# Interface mutations in a minibinder against pyridoxamine 5'-phosphate oxidase

The target is pyridoxamine 5'-phosphate oxidase from Micrococcales.

Target sequence: MAESADDPTDDAELARRVLDDGRYLVLATADGDGNPWPTPVWFAREGRELVWVSRLGTRHSSNVVARSAVGVVVFETPVPVDGRPRAVYAEASAGEVPEPDRERCLAIFDRRSRAEGLGPWPVERVVAPAELRLFHAVVSRFFVLEPDRDVRREVELDL

Starting minibinder: GDEEKEELLREARELLEKKKNGEDSAEVRFEYMQILMDAAENFGDDEEFTQEMQAIFDEFEKS

Backbone model:
Amino acid sequence: MAESADDPTDDAELARRVLDDGRYLVLATADGDGNPWPTPVWFAREGRELVWVSRLGTRHSSNVVARSAVGVVVFETPVPVDGRPRAVYAEASAGEVPEPDRERCLAIFDRRSRAEGLGPWPVERVVAPAELRLFHAVVSRFFVLEPDRDVRREVELDL
Amino acid sequence: GDEEKEELLREARELLEKKKNGEDSAEVRFEYMQILMDAAENFGDDEEFTQEMQAIFDEFEKS
Repeated sequence: MAESADDPTDDAELARRVLDDGRYLVLATADGDGNPWPTPVWFAREGRELVWVSRLGTRHSSNVVARSAVGVVVFETPVPVDGRPRAVYAEASAGEVPEPDRERCLAIFDRRSRAEGLGPWPVERVVAPAELRLFHAVVSRFFVLEPDRDVRREVELDL
Repeated sequence: GDEEKEELLREARELLEKKKNGEDSAEVRFEYMQILMDAAENFGDDEEFTQEMQAIFDEFEKS
């Protein structure tokens, strides 16, 4: 069914589809001096919460410890050069998942990753002495890119 | 340092051996990608190390 390009419902549905179909997000981090670093991470999502695992001491992990404010993009590929790539951008706060939330966030990650043949994810896989740690980003604002403009439009998801 | 690089190489070779022995699972591939990310982020400007990791990766893809 055809709808207006400016319909907020279309934007929210587009954003949800891109997020649900996406397997990797690009995490934009910065160190304490503001030096930027982008990293793709395989992620799971529930609502506004994005969850992934990373090895201790990776640059993006160190950056989120130094600065919790991160940017996120999830975009479709492959897209023909004359196609319209769809993307969701987000502003978020990232960090290692604190102990009280660890089992809940592992369940989020386990649901997506089990379909890919990963798991199970007991806590022992993401705490010392294991190399992996559990991270999350809590999104404050989601945006979609306006195809005909150089402007991102904010969308409301899961409300 | 050199010890961290050697550990990453050892881990990568262990995963390569698993794949060569028929353990080509999502878990093996996921762990390998985690090691590649760590290596690239921390030591990507070390040409000798990067060449060694690339050789292991090339063999991993073929096996």

All structures and effects on binding described here are computed predictions, not measurements.

## Around target Arg55 and Thr58

Round 1 introduces p.Met37Ile and p.Asp38Gln into the binder. Met37 packs against target Thr39 and Pro40, while Asp38, also in helix 2, lies against target Arg55 and Thr58 and forms a salt bridge with the arginine. The variant far outperforms the start in silico, and both mutations are kept. Ile37 only grazes the target. Gln38 hydrogen-bonds to target Arg55 and packs against Gly57 and Thr58, and binder Asn42 gains a hydrogen bond to the target Arg59 backbone. A longer, neutral amide may fit this loop better, though neither mutation is tested alone.

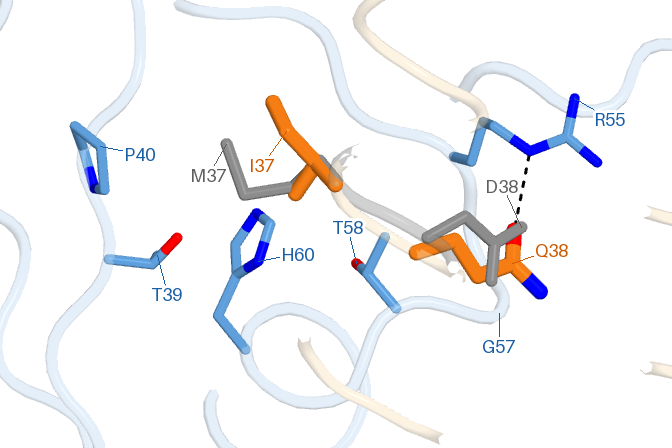
Mutations p.Met37Ile and p.Asp38Gln near target Thr39, Arg55 and Thr58, with old side chains gray, new ones orange and target residues blue. Only one of the repeated predictions is pictured each time, with dashes for its possible hydrogen bonds; the description keeps to bonds found in a majority of the models.

Round 2 combines p.Glu31Asp, at a residue that brushes target Arg125 and Leu132, with p.Gln38Leu, at the amide bonded to target Arg55. The result is expected to be a weaker binder than the best design so far. Asp31 makes no steady contact. Leu38 packs against target Arg55 and Thr58 but cannot hydrogen-bond through its side chain, a plausible cost.

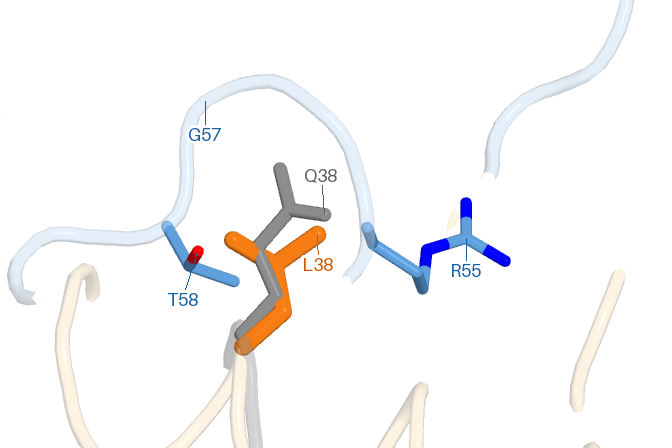
Mutation p.Gln38Leu beside target Arg55, Gly57 and Thr58.

In round 3, p.Gln34Tyr replaces a residue resting on target Arg55, and p.Asn42Asp replaces one bonded to the backbone of target Gly57 and Arg59. This pair underperforms by a wide margin in silico. The binder cannot be placed reliably, so explanations are tentative: tyrosine may be too bulky, and aspartate lacks asparagine's hydrogen-bond donor.

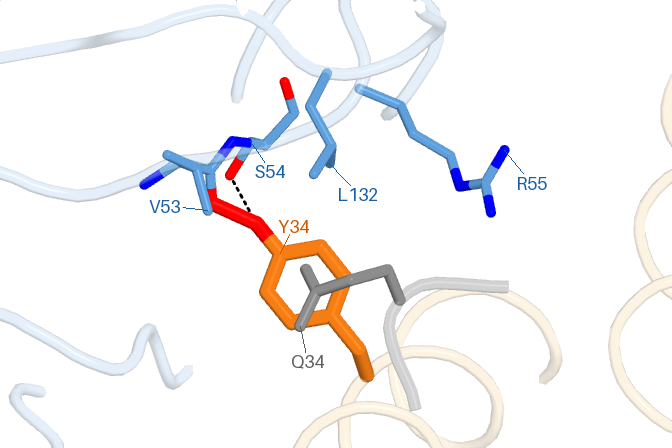
Mutation p.Gln34Tyr near target Val53, Arg55 and Leu132.

## The target's Gly117–Arg125 stretch and His60 region

Round 4 makes p.Glu27Met and p.Glu47Pro. Glu27 touches target Leu118, hydrogen-bonds to the Gly119 backbone and pairs with Arg125; Glu47, in helix 3, has no steady contact. A stronger binder is expected, and it becomes the best design so far. Met27 lies against target Gly119, Trp121 and Arg125, while binder Ala26 loses its packing on target Gly117. Flexible nonpolar packing may be worth more here than the salt bridge, although Pro47 could contribute without touching the target.

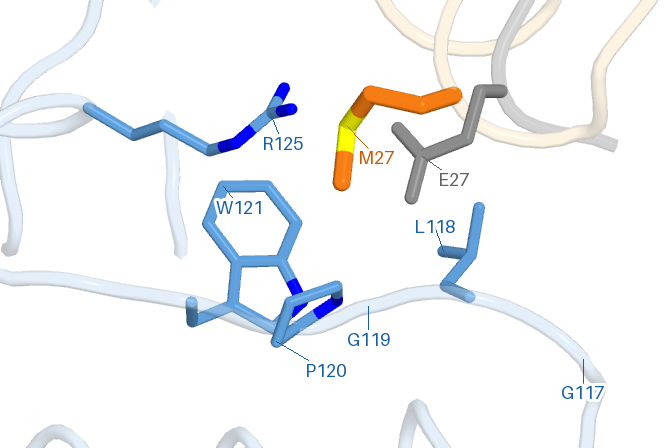
Mutation p.Glu27Met among target Leu118, Gly119, Trp121 and Arg125.

Round 5 brings p.Leu8Met, p.Ile35Val and p.Glu41Asp. Leu8 grazes target Arg55 and Ile35 packs against it. Glu41 hydrogen-bonds to target Trp37, Thr39 and His60, and to the backbone of Arg59 and His60. In silico, the variant underperforms the best design so far. Met8 makes no steady contact, Val35 keeps its packing, and Asp41 holds only target Arg59, suggesting that it is too short to span the polar site. Binder Glu31 also loses a salt bridge to target Arg125, and Asn42 its bond to target Arg59.

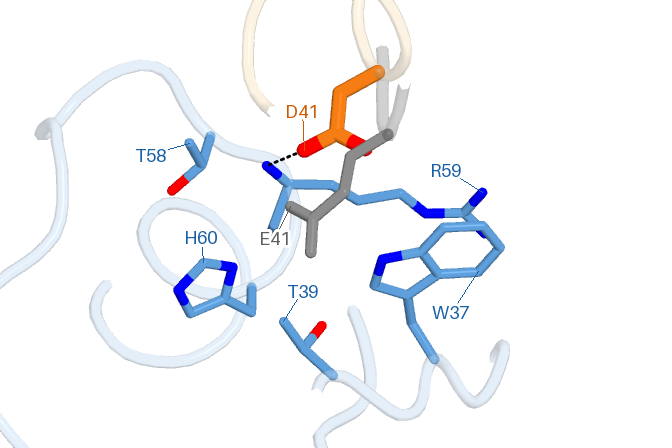
Mutation p.Glu41Asp beside target Trp37, Thr39, Arg59 and His60.

Round 6 revisits two of these positions with p.Leu8Ile, at the edge of target Arg55, and p.Glu41Gln, within the hydrogen-bond network around target His60. The variant is expected to be a much weaker binder. No dependable binding arrangement emerges. Glutamine preserves length but exchanges an acceptor oxygen for a donor group, so the site may need a carboxylate; a role for Ile8 is not excluded.

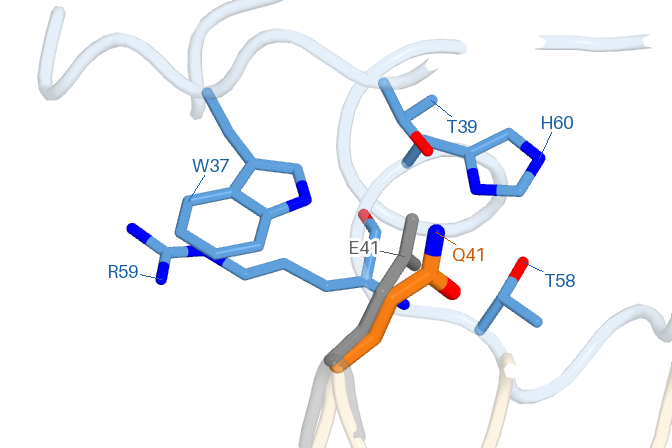
Mutation p.Glu41Gln, overlaid on the earlier design's pose, near target Trp37, Thr39 and His60.

Round 7 tests p.Ala26Gln and p.Met27Tyr. Ala26 lightly touches target Gly117 and Leu118, and Met27 rests on target Gly119, Trp121 and Arg125. Together the mutations underperform in silico. Gln26 remains peripheral, while Tyr27 packs against target Leu118 and Arg125 and bonds to the Pro120 backbone. Its rigid ring may follow this surface less well than methionine does.

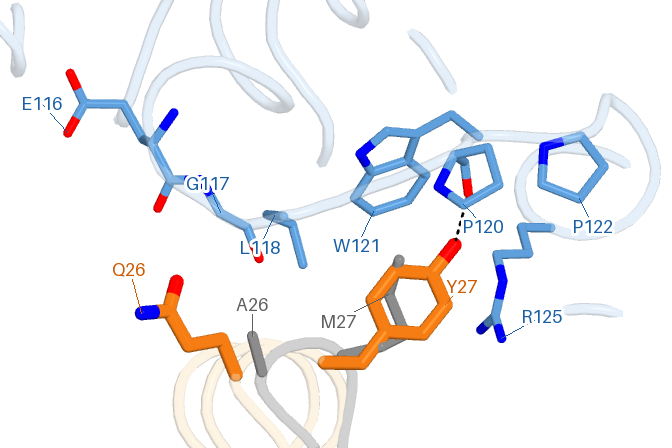
Mutations p.Ala26Gln and p.Met27Tyr near target Gly117, Leu118, Pro120 and Arg125.

## The middle of binder helix 2

Round 8 pairs p.Ile37Phe with p.Gln38Lys. Ile37 skims target Thr58 and His60, and Gln38 bonds to target Arg55. A far weaker binder is expected. Its position on the target is uncertain, but phenylalanine could crowd the interface, and lysine would bring positive charge next to the arginine.

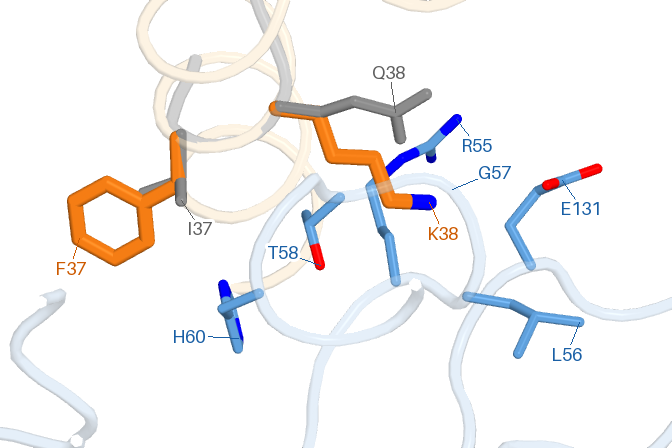
Mutations p.Ile37Phe and p.Gln38Lys, overlaid on the earlier design's pose, near target Arg55, Thr58 and His60.

For round 9, the mutations are p.Gln34Leu and p.Gln38Trp. Gln34 packs against target Arg55 and Leu132, and Gln38 contacts target Arg55, Gly57 and Thr58. The design underperforms heavily in silico. Leu34 keeps the same partners. Trp38 packs against target Arg55 and Thr58 and bonds to the Leu56 backbone instead of Arg55. Its bulk may shift the helix, since binder Met27 loses target Gly119 and Arg125, and Asn42 loses its bond to target Arg59.

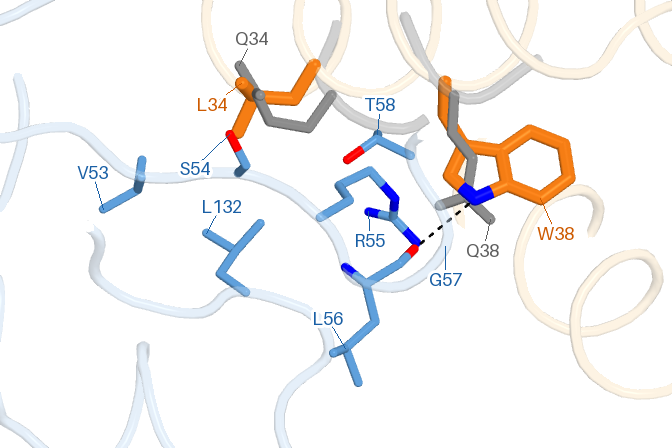
Mutations p.Gln34Leu and p.Gln38Trp near target Arg55, Leu56, Thr58 and Leu132.

## The periphery and the Arg55 flank

Round 10 places one mutation in each binder helix: p.Asp2Ser, p.Tyr32Phe and p.Phe57Lys. None of the original residues steadily touches the target. The variant outperforms the best design so far in silico, and all three are carried forward. The new residues make no steady contact either, although binder Ala26 again packs against target Gly117. The contacts do not really explain the gain, which might arise from the binder's own fold or charge.

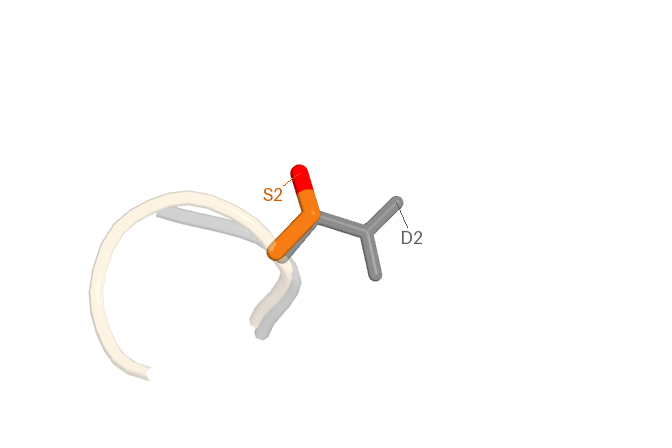
Mutation p.Asp2Ser, with no target residue close enough to be drawn.

Round 11 applies p.Leu8Glu, p.Glu11Asp and p.Gln38Tyr around target Arg55, which Leu8 grazes, Glu11 holds in a salt bridge and Gln38 hydrogen-bonds. The combination is expected to be a much weaker binder. Glu8 takes over the salt bridge but, like Glu11 before it, sits near the like-charged target Glu131. Asp11 loses contact, and Tyr38 packs without the hydrogen bond. Binder Ile35 also comes away from target Arg55 and Glu31 from target Arg125, so the new ion pair apparently cannot offset the losses.

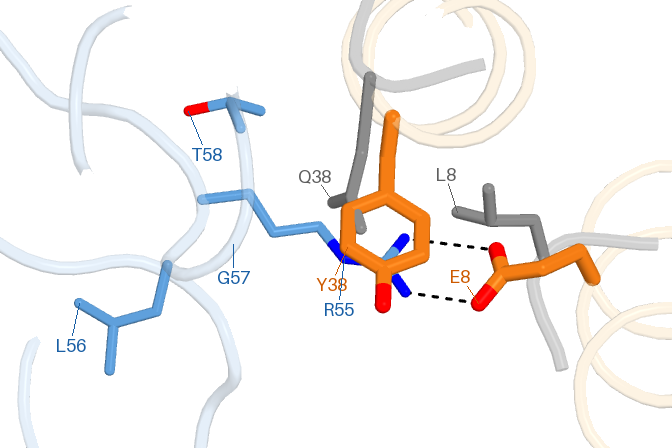
Mutations p.Leu8Glu and p.Gln38Tyr near target Arg55, Gly57 and Thr58.

## Along the helix 2 binding face

In round 12, p.Glu11Asp shortens the partner of target Arg55, and p.Glu41Phe replaces the carboxylate bonded to target Trp37, Thr39 and His60. In silico, this design underperforms severely. No reliable complex is obtained. Phenylalanine cannot supply those hydrogen bonds, which is a likely cause, though Asp11 may add to it.

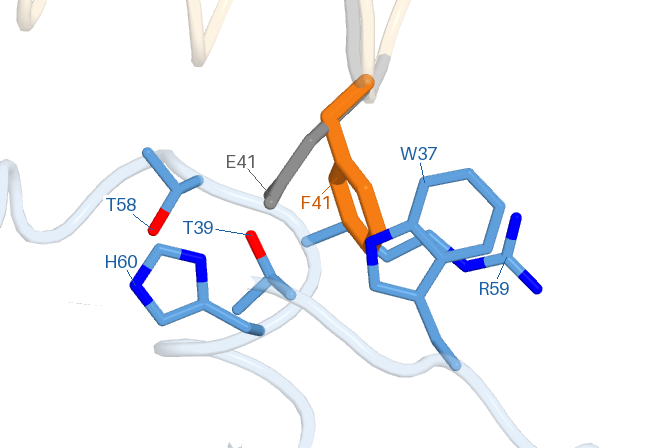
Mutation p.Glu41Phe, overlaid on the earlier design's pose, near target Trp37, Thr39 and His60.

Round 13 joins p.Met27Tyr to p.Asn42Gln. Met27 now packs against target Leu118, Gly119, Trp121 and Arg125, and Asn42 bonds to the backbone of target Gly57 and Arg59. The expectation is a far weaker binder. Tyr27 keeps methionine's partners and adds a bond to the target Pro120 backbone, but Gln42 retains only Gly57. Binder Glu41 stops packing on target His60, and Ala26 on target Gly117. Either larger side chain could be unsettling the helix.

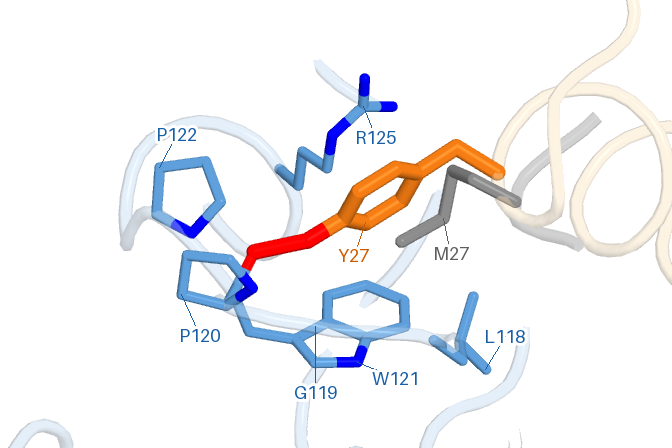
Mutation p.Met27Tyr among target Leu118, Pro120, Trp121 and Arg125.

Round 14 alters neighbors through p.Glu41Leu and p.Asn42Gln, whose original side chains together hydrogen-bond to target Trp37, Thr39 and the Gly57–His60 stretch. The variant greatly underperforms in silico. Its placement is unresolved, consistent with a nonpolar leucine failing to satisfy this site and perhaps with glutamine being too long.

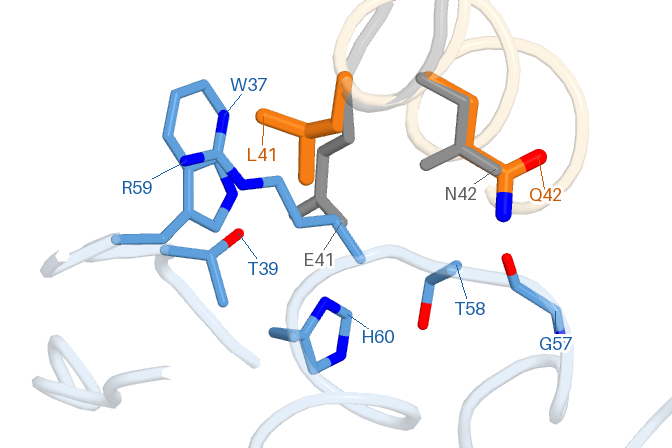
Mutations p.Glu41Leu and p.Asn42Gln, overlaid on the earlier design's pose, near target Trp37, Gly57, Arg59 and His60.

Round 15 examines p.Phe30Met and p.Glu31Thr. Phe30 sits against target Val53, Leu118 and Trp121, and Glu31 forms a salt bridge with target Arg125. This variant is expected to be a weaker binder. Met30 no longer reaches target Val53 and Thr31 has no steady contact, so poorer hydrophobic filling, the lost ion pair or both may be responsible.

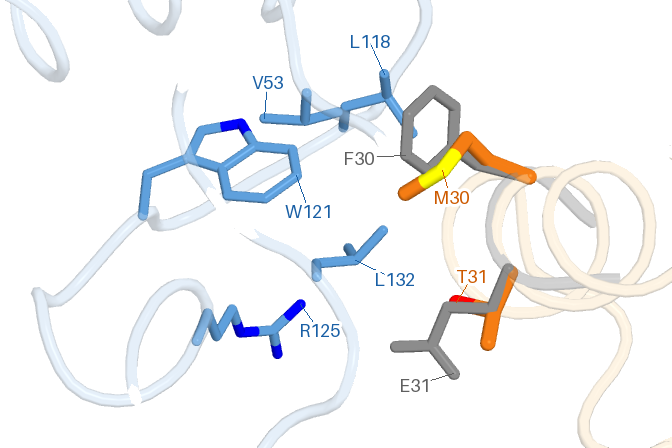
Mutations p.Phe30Met and p.Glu31Thr near target Val53, Leu118, Trp121 and Arg125.

Round 16 comprises p.Glu11Gln, p.Ala26Val and p.Asn42Glu. The original residues respectively pair with target Arg55, pack against target Gly117, and bond to the backbone of target Gly57 and Arg59. The trio underperforms the best design so far in silico. Gln11 hydrogen-bonds to target Arg55 and Glu131, Val26 adds packing on target Leu118, and Glu42 keeps only the bond to target Arg59. Losing the salt bridge and the Gly57 bond may outweigh the additions.

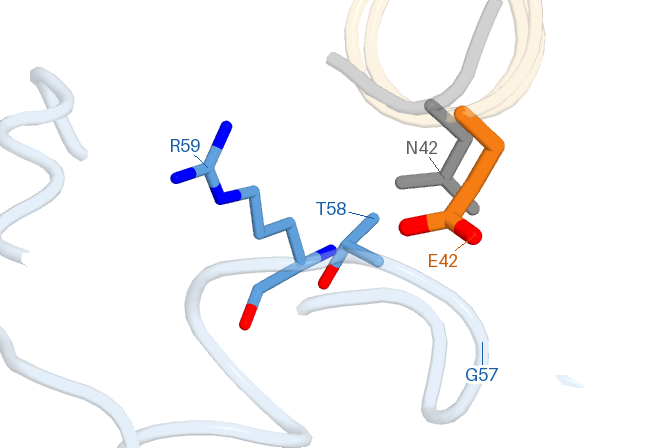
Mutation p.Asn42Glu beside target Gly57, Thr58 and Arg59.

Round 17 combines p.Phe30Met, at the patch formed by target Val53, Leu118 and Trp121, with p.Gln38Lys, at the hydrogen bond to target Arg55. A much weaker binder is expected. Met30 again misses target Val53. Lys38 bonds to the target Leu56 backbone and packs against Arg55 without bonding to it, so charge repulsion may compound the looser packing.

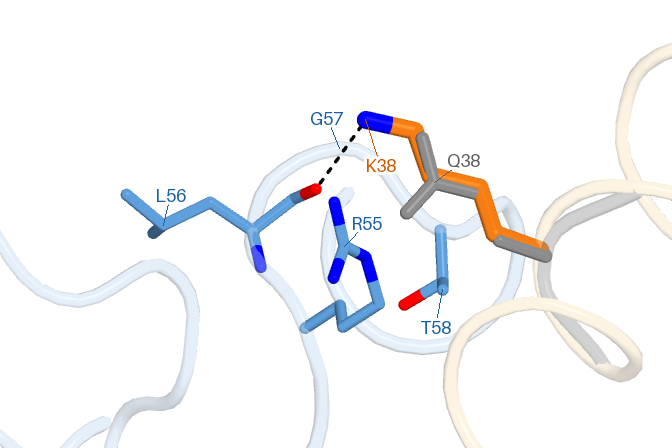
Mutation p.Gln38Lys beside target Arg55, Leu56, Gly57 and Thr58.

## What the target wants from a binder

The best design overall comes from round 10 and carries p.Asp2Ser, p.Glu27Met, p.Tyr32Phe, p.Met37Ile, p.Asp38Gln, p.Glu47Pro and p.Phe57Lys. It far outperforms the start in silico, with a confidently predicted interface.

Final sequence: GSEEKEELLREARELLEKKKNGEDSAMVRFEFMQILIQAAENFGDDPEFTQEMQAIKDEFEKS

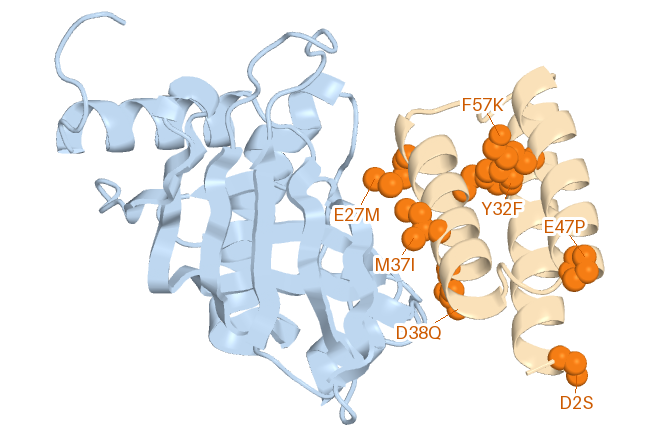
The final complex, with the target pale blue, the binder pale orange and side chains that differ from the start shown as orange spheres.

The predictions favor an interface carried by binder helix 2, although every inference rests on combined mutations. At one end, they favor flexible, nonpolar Met27 and aromatic Phe30 against target Leu118 and Trp121, flanked by small Ala26 and by Glu31 paired with target Arg125. In the middle, target Arg55 is best served by Gln34 and Ile35 for packing, neutral Gln38 for hydrogen bonding and, from helix 1, Glu11 for a salt bridge. At the other end, they favor the full-length carboxylate of Glu41 for target Trp37, Thr39 and His60, and the short amide of Asn42 for the backbone of target Gly57 and Arg59.

The predictions argue against replacing binder Glu41 or Asn42, even conservatively, and against shortening Glu11 or Glu31. They also disfavor leucine or lysine at binder position 38, and the aromatic rings tried at positions 27, 34, 37 and 38, even where these add a hydrogen bond.